The binder, a nanobody, covers a helical surface on a four-helix bundle protein from Bacteroidota, where acidic and polar side chains lie among nonpolar ones. All structures and binding effects here are computed, and none has been tested by experiment.

Target sequence: MWPLYLADTKNFFIIARGSVTETMEHLSAAYDEKYIDENELNAGDAKCELVFKLVNGYINYLEKSKAQSK

Starting nanobody: QVQLQESGGGLVQAGGSLRLSCAASGRTHRIRGMGWFRKAPGKEREFVAAIYIILGTEYYADSVKGRFAFSRDNAKNTVYLQMNSLKPEDTAVYYCVAASRLSAEIYEPDVYNYWGQGTQVTVSS

Predicted starting complex, target first:
Amino acid sequence: MWPLYLADTKNFFIIARGSVTETMEHLSAAYDEKYIDENELNAGDAKCELVFKLVNGYINYLEKSKAQSK
Amino acid sequence: QVQLQESGGGLVQAGGSLRLSCAASGRTHRIRGMGWFRKAPGKEREFVAAIYIILGTEYYADSVKGRFAFSRDNAKNTVYLQMNSLKPEDTAVYYCVAASRLSAEIYEPDVYNYWGQGTQVTVSS
């Protein structure tokens, strides 16, 4: 039986993944309003993409763990 | 407002190769992912491949892994799909797609905001 604290942990990471997507929208808006330049936008997007990949990888690991617990 | 222009489709014998191209224009700084879907007659649209634009993380459908590969020309906002070892089962209209958001649901057509007109790939036996 997959424990409840792992389900809560997965949910927190799902929220974090959504926050990364929201941050990228803020970066685009900042670029559009000229608060940041293209180099700053690209650097921020690269960091966000990396975090998204890592967070999503962990969510997938937890989903595999749940499926294996029967 | 992003426009996608595909090219490179055609007729090829089984075992052959084609390279699809997709050029993005318009507000391209909003693009976070690009990829390809395909539709064969009598089948639903099928995910083929996707790439996250900045870091270049690539995703492939199991049916094309090892045979299809991305490359890109960063200066021209263009992605390419090199399709090798083609099979009759690869026959379809191939659509370039783009997404303005990263998503874990990369296999789902609804994730992609922008779609090209499609290019026919026909693989004869």
């Amino acid at each position: 039986m997959w424990p409840l604290y792992l389900a809560d942990t997965k949910n927190f990471f799902i929220i974090a993944r959504g926050s990364v997507t929201e941050t990228m929208e803020h970066l685009s808006a900042a670029y559009d309003e000229k608060y940041i330049d293209e180099n700053e936008l690209n650097a921020g997007d690269a960091k966000c993409e990396l975090v998204f990949k890592l967070v999503n990888g962990y969510i997938n690991y937890l989903e595999k763990s749940k499926a294996q617990s029967k | 407002q992003v426009q996608l222009q595909e090219s490179g489709g055609g007729l090829v014998q089984a075992g052959g190769s084609l390279r699809l191209s997709c050029a993005a224009s318009g507000r391209t700084h909003r693009i976070r992912g690009m990829g390809w879907f395909r539709k064969a007659p009598g089948k639903e649209r099928e995910f083929v491949a996707a790439i996250y634009i900045i870091l270049g993380t690539e995703y492939y459908a199991d049916s094309v892994k090892g045979r299809f590969a991305f490359s890109r020309d960063n200066a021209k906002n263009t992605v390419y799909l090199q399709m090798n070892s083609l099979k009759p089962e690869d026959t379809a209209v191939y659509y370039c797609v783009a997404a303005s958001r990263l998503s874990a649901e990369i296999y789902e057509p609804d994730v992609y905001n922008y779609w090209g007109q499609g290019t026919q790939v026909t693989v004869s036996s």

Numbering is sequential along each chain. Each step mutates the template, the best design so far. Mutated residues belong to the nanobody's binding loops (CDR1 to CDR3), and the partners they touch belong to the target.

## Step 1: Y52T

Tyr52 in CDR2 rests against the target's Glu49 and Phe52. What does Y52T do?

Prediction: Binding strengthens, and this becomes the template. Thr52 gives up Phe52 but both packs against Glu49 and hydrogen-bonds to it. A compact hydroxyl-bearing side chain probably fits beside this carboxylate better than a ring.

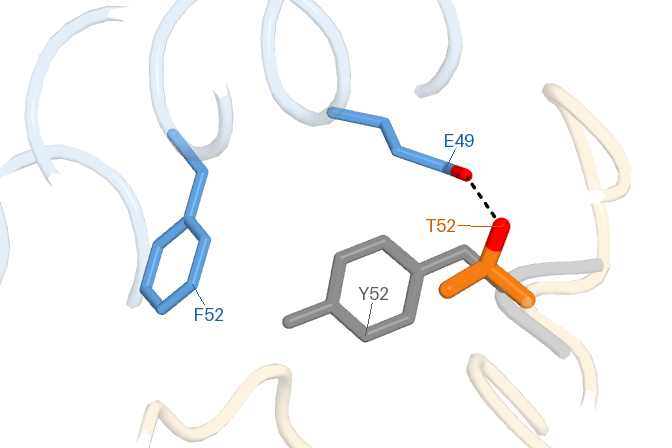
Y52T beside Glu49 and Phe52, with the old side chain gray, the new one orange and target residues blue. Here and below, any dashes link polar atoms that lie close in one sampled model; the text goes by what most predictions agree on, which may be fewer bonds.

## Step 2: L55K

Leu55 in CDR2 touches Glu49 and Leu50, and its backbone hydrogen-bonds to Glu49. How does L55K fare?

Prediction: Computed binding goes down sharply, so Leu55 stays. No reliable binding arrangement emerges, leaving the cause uncertain. A charge may be a poor match for nonpolar Leu50.

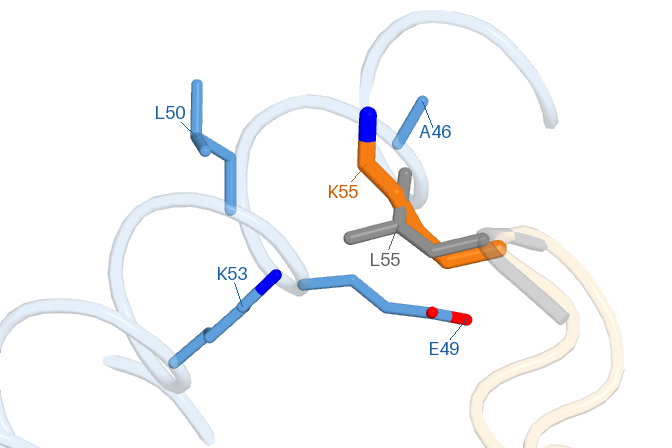
L55K with target Ala46, Glu49, Leu50 and Lys53.

## Step 3: I54Q

Ile54 in CDR2 lies against Asp45 and Ala46, with a backbone hydrogen bond to Glu49. What follows from I54Q?

Prediction: Affinity rises greatly, giving a new template. Gln54 keeps those contacts, packs against Glu49 and hydrogen-bonds to Asn42. Its long, neutral amide seems well suited to this polar, acidic patch.

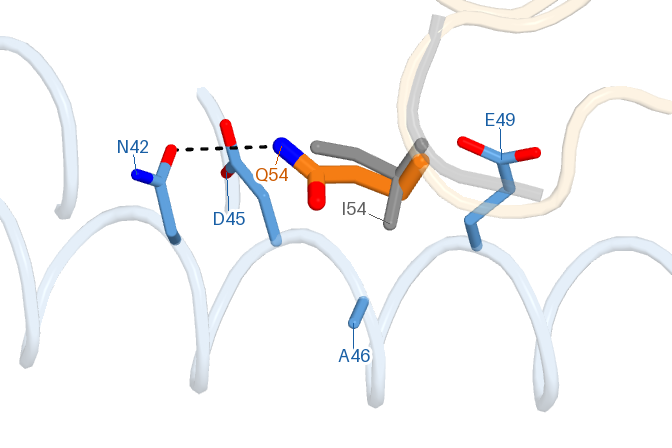
I54Q with target Asn42, Asp45, Ala46 and Glu49.

## Step 4: R32K, G33A, I106Y, E108L

Arg32 in CDR1 touches Met24, hydrogen-bonds to its backbone and to Ser28, and forms a salt bridge with Asp45. Neighboring Gly33 and CDR3's Ile106 and Glu108 have no lasting target contact. What do R32K, G33A, I106Y and E108L do together?

Prediction: The set boosts binding, and all four enter the template. Lys32 retains arginine's contacts except the backbone bond, while the other three still have no steady partner. The nanobody's His29 gains packing against Ser28, and its Gln54 against Asn42. The loops may sit better, but no single mutation can take the credit.

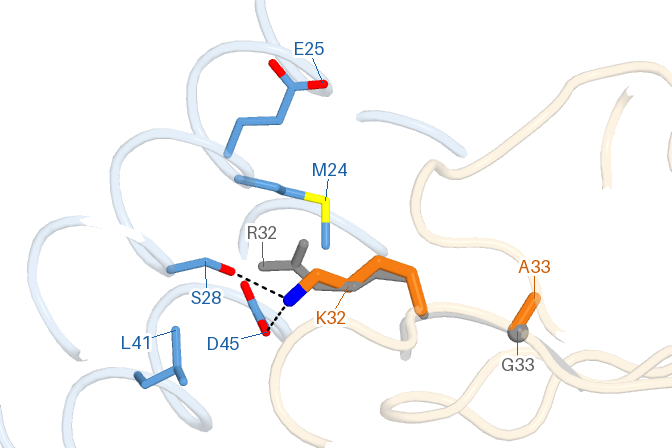
R32K and G33A with target Met24, Ser28 and Asp45.

## Step 5: T52H

Thr52 packs against Glu49 and hydrogen-bonds to it. What happens with T52H?

Prediction: Binding weakens markedly, and Thr52 remains. His52 keeps the hydrogen bond but not the packing, and the nanobody's Gln54 stops packing against Asn42. The bond alone appears insufficient, perhaps because a ring unsettles the loop.

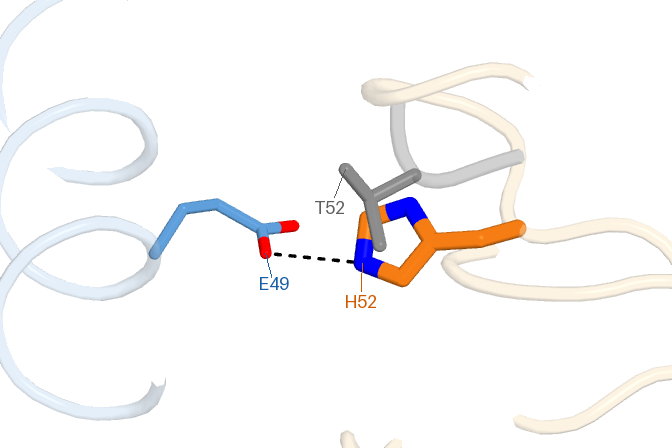
T52H beside target Glu49.

## Step 6: R27S, R30K, L102Q, A104F

Arg27 and Arg30 in CDR1 form salt bridges with Asp32. In CDR3, Leu102 lies against Met24, Glu49 and Phe52, while Ala104 grazes Arg17, Phe52 and Asn56. How do R27S, R30K, L102Q and A104F fare?

Prediction: Affinity falls steeply, and the template stands. Both salt bridges vanish. Gln102 keeps leucine's partners and adds a backbone hydrogen bond to Thr21, and Phe104 meets Arg17. The lost charge pairs, or an amide beside nonpolar residues, may outweigh these additions.

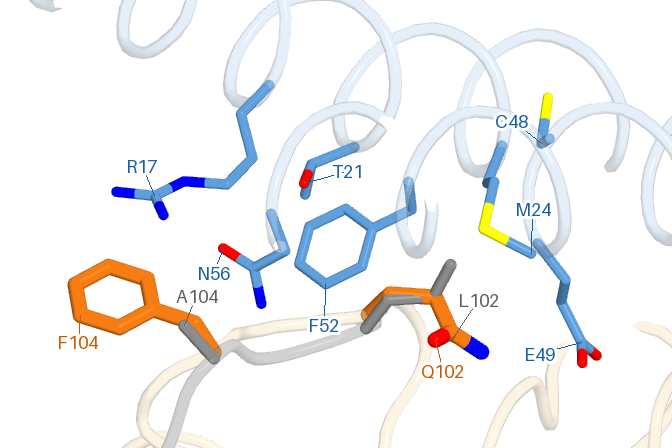
L102Q and A104F with target Arg17, Thr21, Met24, Glu49 and Phe52.

## Step 7: K32R, T52Y, I53R, Q54E

Lys32 contacts Met24, Ser28 and Asp45. In CDR2, Thr52 bonds to Glu49, Ile53 only brushes it, and Gln54 spans Asn42, Asp45, Ala46 and Glu49. What comes of K32R, T52Y, I53R and Q54E?

Prediction: They greatly diminish binding and are dropped. Arg32 regains its bond to Met24's backbone, and Arg53 makes little contact. Tyr52 loses the Glu49 hydrogen bond, while Glu54 loses the Asn42 bond and puts negative charge near Asp45. Repulsion plausibly contributes.

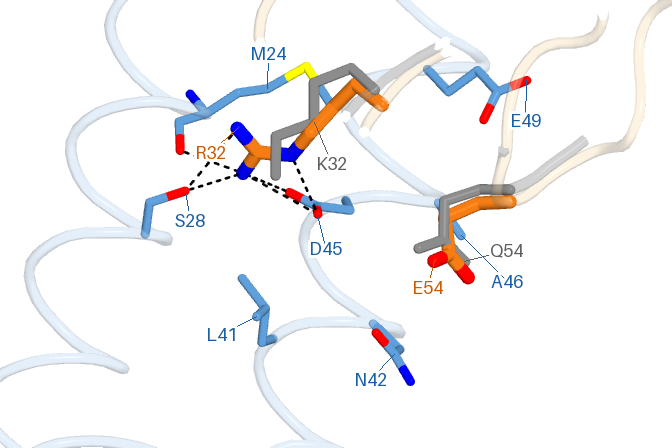
Q54E and K32R with target Met24, Ser28, Asn42 and Asp45.

## Step 8: K32G

Lys32 touches Met24, hydrogen-bonds to Ser28 and pairs with Asp45. What does K32G do?

Prediction: Computed binding goes down, so Lys32 stays. Gly32 loses all three partners and merely skims Glu49. The missing side chain is a likely cause, though glycine could also loosen the loop.

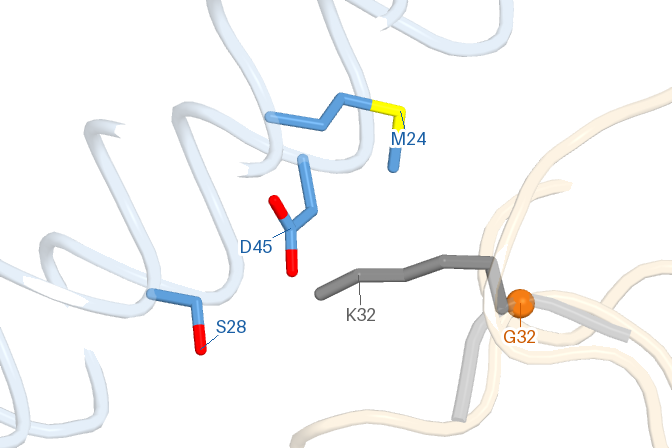
K32G with target Met24, Ser28 and Asp45.

## Step 9: K32A

Lys32 still engages Met24, Ser28 and Asp45. How does K32A compare with the template?

Prediction: Binding weakens, and lysine is kept. Ala32 has no steady partner, although the nanobody's His29 gains a hydrogen bond to Ser28. Since alanine is less flexible than glycine, the shared loss of reach and positive charge probably explains both results.

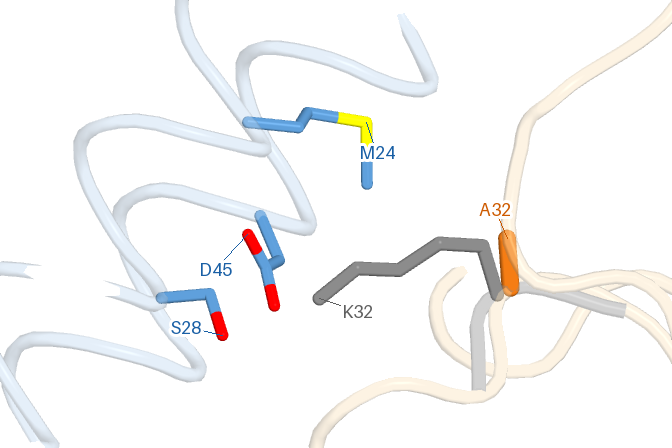
K32A with target Met24, Ser28 and Asp45.

## Step 10: L55K

Leu55 still packs against Glu49 and Leu50, with its backbone bond to Glu49. What does L55K do in the present template?

Prediction: Affinity again falls sharply, and Leu55 remains. The model finds no dependable placement, so contacts cannot explain the result. The repeat suggests that nearby acidic residues are not enough to make lysine welcome.

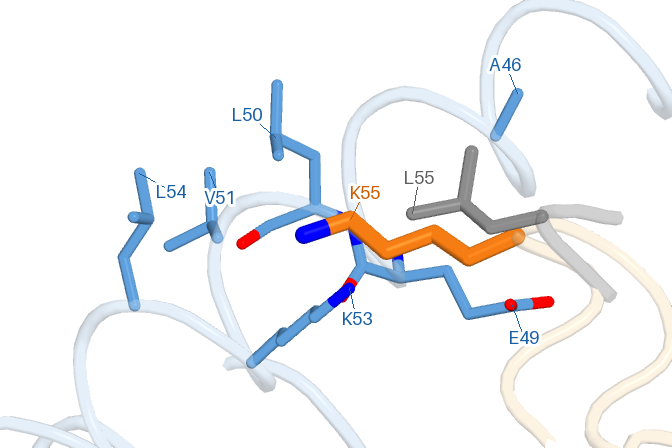
L55K laid onto the earlier design's pose, with target Ala46, Glu49, Leu50 and Lys53.

## Step 11: L102R

Leu102 sits against Met24, Glu49 and Phe52. What follows from L102R?

Prediction: Binding weakens greatly, so leucine stays. Arg102 keeps Phe52 and gains a backbone hydrogen bond to Thr21, but loses Met24 and Glu49, forming no salt bridge. This spot seems to prefer nonpolar bulk to charge.

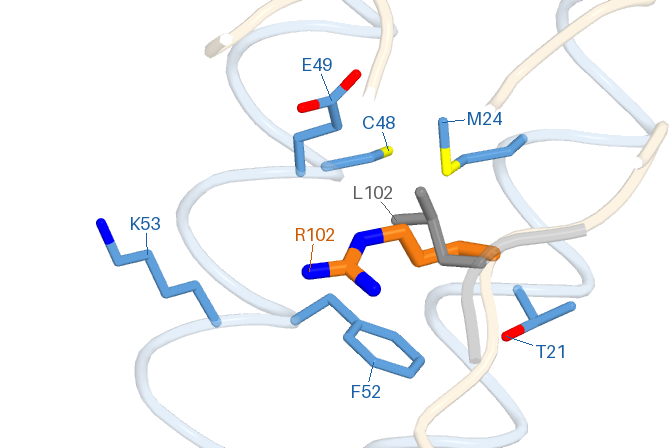
L102R with target Thr21, Met24, Glu49 and Phe52.

## Step 12: I53N

Ile53 makes only glancing contact with Glu49. What happens with I53N?

Prediction: Affinity is essentially unchanged, and the template keeps Ile53. Asn53 is just as marginal a partner for Glu49, suggesting that this side chain contributes little to the interface.

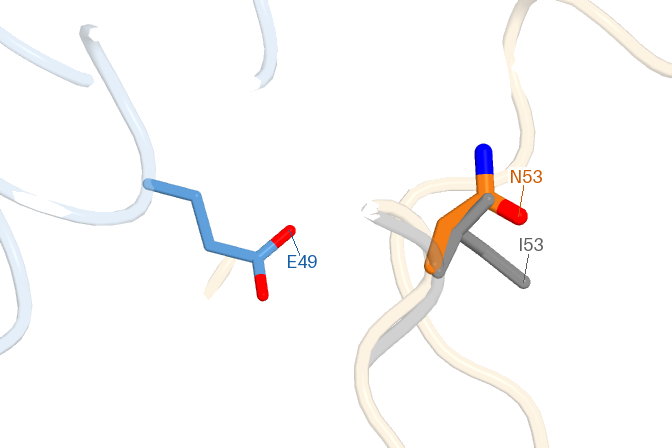
I53N beside target Glu49.

## Step 13: K32R, T52Y, Q54E, D110E

Lys32 pairs with Asp45, Thr52 bonds to Glu49, and Gln54 bonds to Asn42. Asp110 in CDR3 has no stable partner. How do K32R, T52Y, Q54E and D110E fare?

Prediction: Computed binding goes far down, and none is kept. Arg32 adds a salt bridge to Glu25, and Glu110 remains unengaged. The side-chain hydrogen bonds at 52 and 54 disappear, and Glu54 again approaches Asp45. The changes shared with step 7 are the likely source.

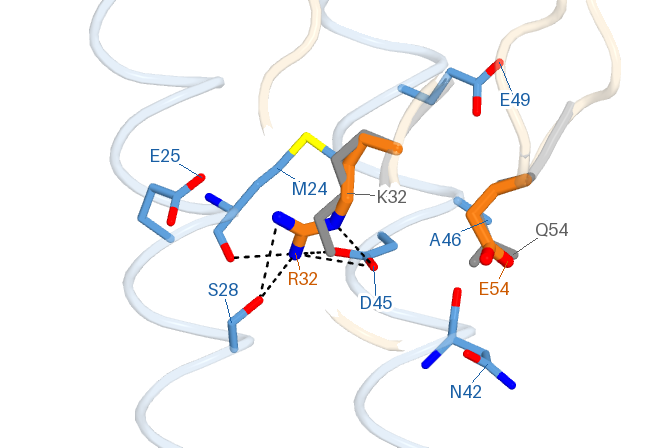
Q54E and K32R with target Glu25, Ser28, Asn42 and Asp45.

## Step 14: T52Y

Thr52 both touches and hydrogen-bonds to Glu49. What does T52Y do alone?

Prediction: It diminishes binding, so threonine stays. Tyr52 recovers the target's Phe52 but forfeits the hydrogen bond, mirroring step 1. The drop is smaller than in steps 7 and 13, implying that other mutations there add to the cost.

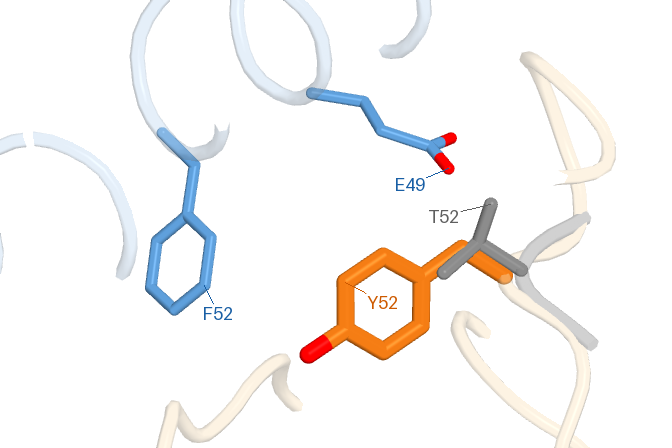
T52Y beside target Glu49 and Phe52.

## Step 15: R30P, I53L, G56D, L102I

Arg30 pairs with Asp32, Ile53 and Gly56 in CDR2 skim Glu49, and Leu102 touches Met24, Glu49 and Phe52. What comes of R30P, I53L, G56D and L102I?

Prediction: Affinity falls, leaving the template unchanged. Pro30 loses the salt bridge, Leu53 and Asp56 remain peripheral, and Ile102 adds Thr21 to leucine's partners. The missing bridge is a plausible cause, though it is not isolated.

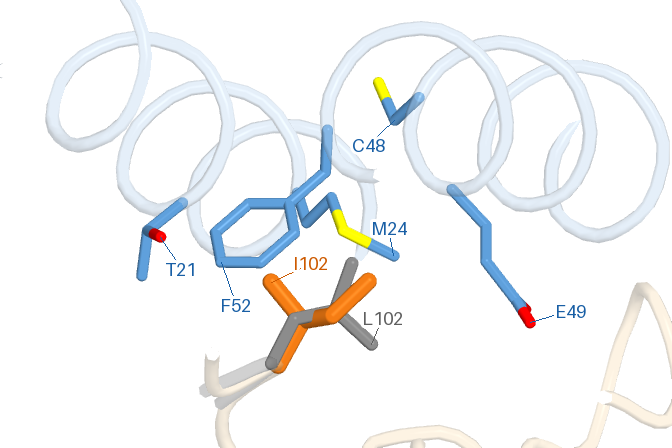
L102I with target Thr21, Met24, Glu49 and Phe52.

## Step 16: T52H, L55I, R101N, L102M

Thr52 bonds to Glu49, Leu55 touches Glu49 and Leu50, and Leu102 meets Met24, Glu49 and Phe52. Arg101 in CDR3 hydrogen-bonds to Thr21 and pairs with Glu25. What do T52H, L55I, R101N and L102M do?

Prediction: Binding weakens substantially, and the set is discarded. His52 hardly reaches Glu49, Ile55 trades Leu50 for Lys53, and Asn101 only rests against Thr21. Met102 keeps leucine's partners. T52H is costly even alone, so the others' share is unclear.

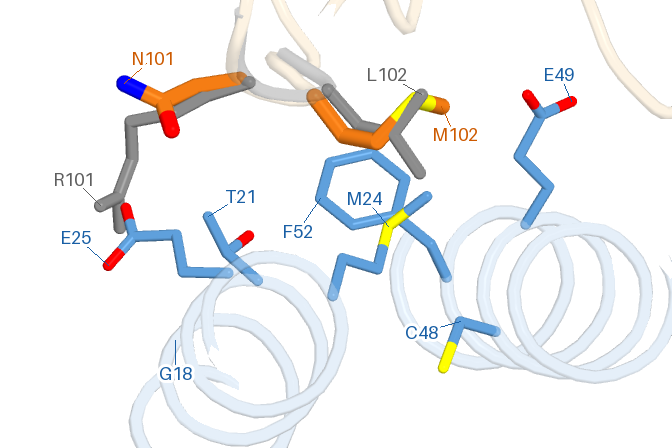
L102M and R101N with target Thr21, Met24, Glu25 and Phe52.

## Step 17: R27V, R30D, Q54N, S103P

Arg27 and Arg30 pair with Asp32, Gln54 bonds to Asn42, and Ser103 in CDR3 brushes Phe52. How do R27V, R30D, Q54N and S103P fare?

Prediction: Computed binding goes down, and the template holds. Both salt bridges are lost, and the shorter Asn54 misses Asn42. Pro103 stays marginal, while the nanobody's Ala104 gains contacts with Arg17 and Asn56. These apparently fail to offset the losses.

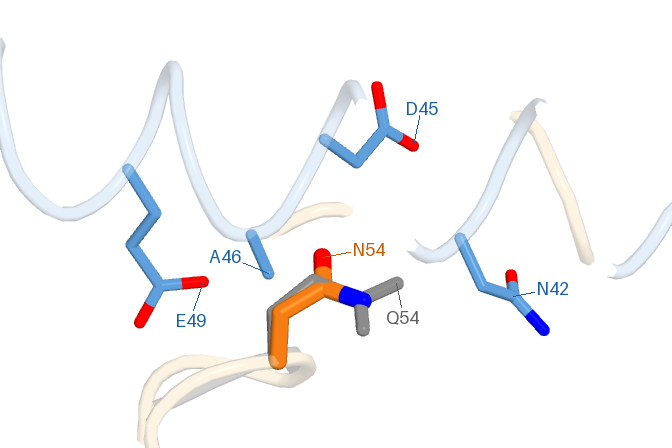
Q54N with target Asn42, Asp45, Ala46 and Glu49.

## What this target wants

The best design is the template from step 4, carrying R32K, G33A, Y52T, I54Q, I106Y and E108L. It is predicted to bind far more strongly than the starting nanobody, with a confidently modeled interface.

Final nanobody: QVQLQESGGGLVQAGGSLRLSCAASGRTHRIKAMGWFRKAPGKEREFVAAITIQLGTEYYADSVKGRFAFSRDNAKNTVYLQMNSLKPEDTAVYYCVAASRLSAEYYLPDVYNYWGQGTQVTVSS

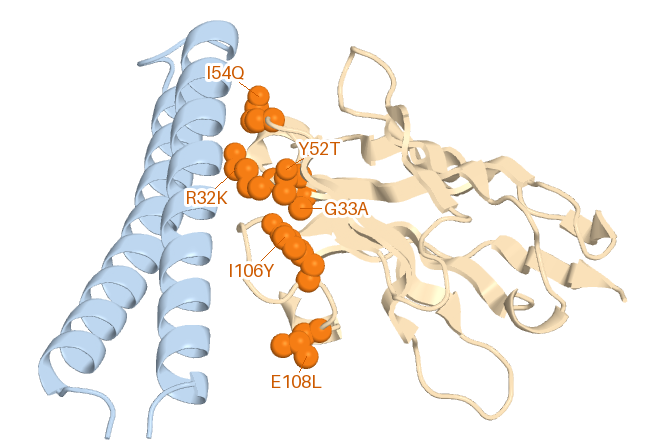
The whole final complex, with the target pale blue, the nanobody pale orange and side chains that differ from the start as orange spheres.

The predictions favor a small hydrogen-bonding threonine at nanobody position 52 against the target's Glu49, and a long, neutral glutamine at 54 reaching Asn42. Position 32 benefits from a long, positive side chain facing Asp45. Leucines suit 55, beside Leu50, and 102, against Met24 and Phe52. Arginines at 27 and 30 pair with the target's Asp32, and one at 101 with Glu25, although their value is inferred only from combined mutations.

The predictions disfavor rings at 52, tiny residues at 32, and positive charge at 55 or 102. Less certainly, they also argue against an acid at 54, next to the target's Asp45.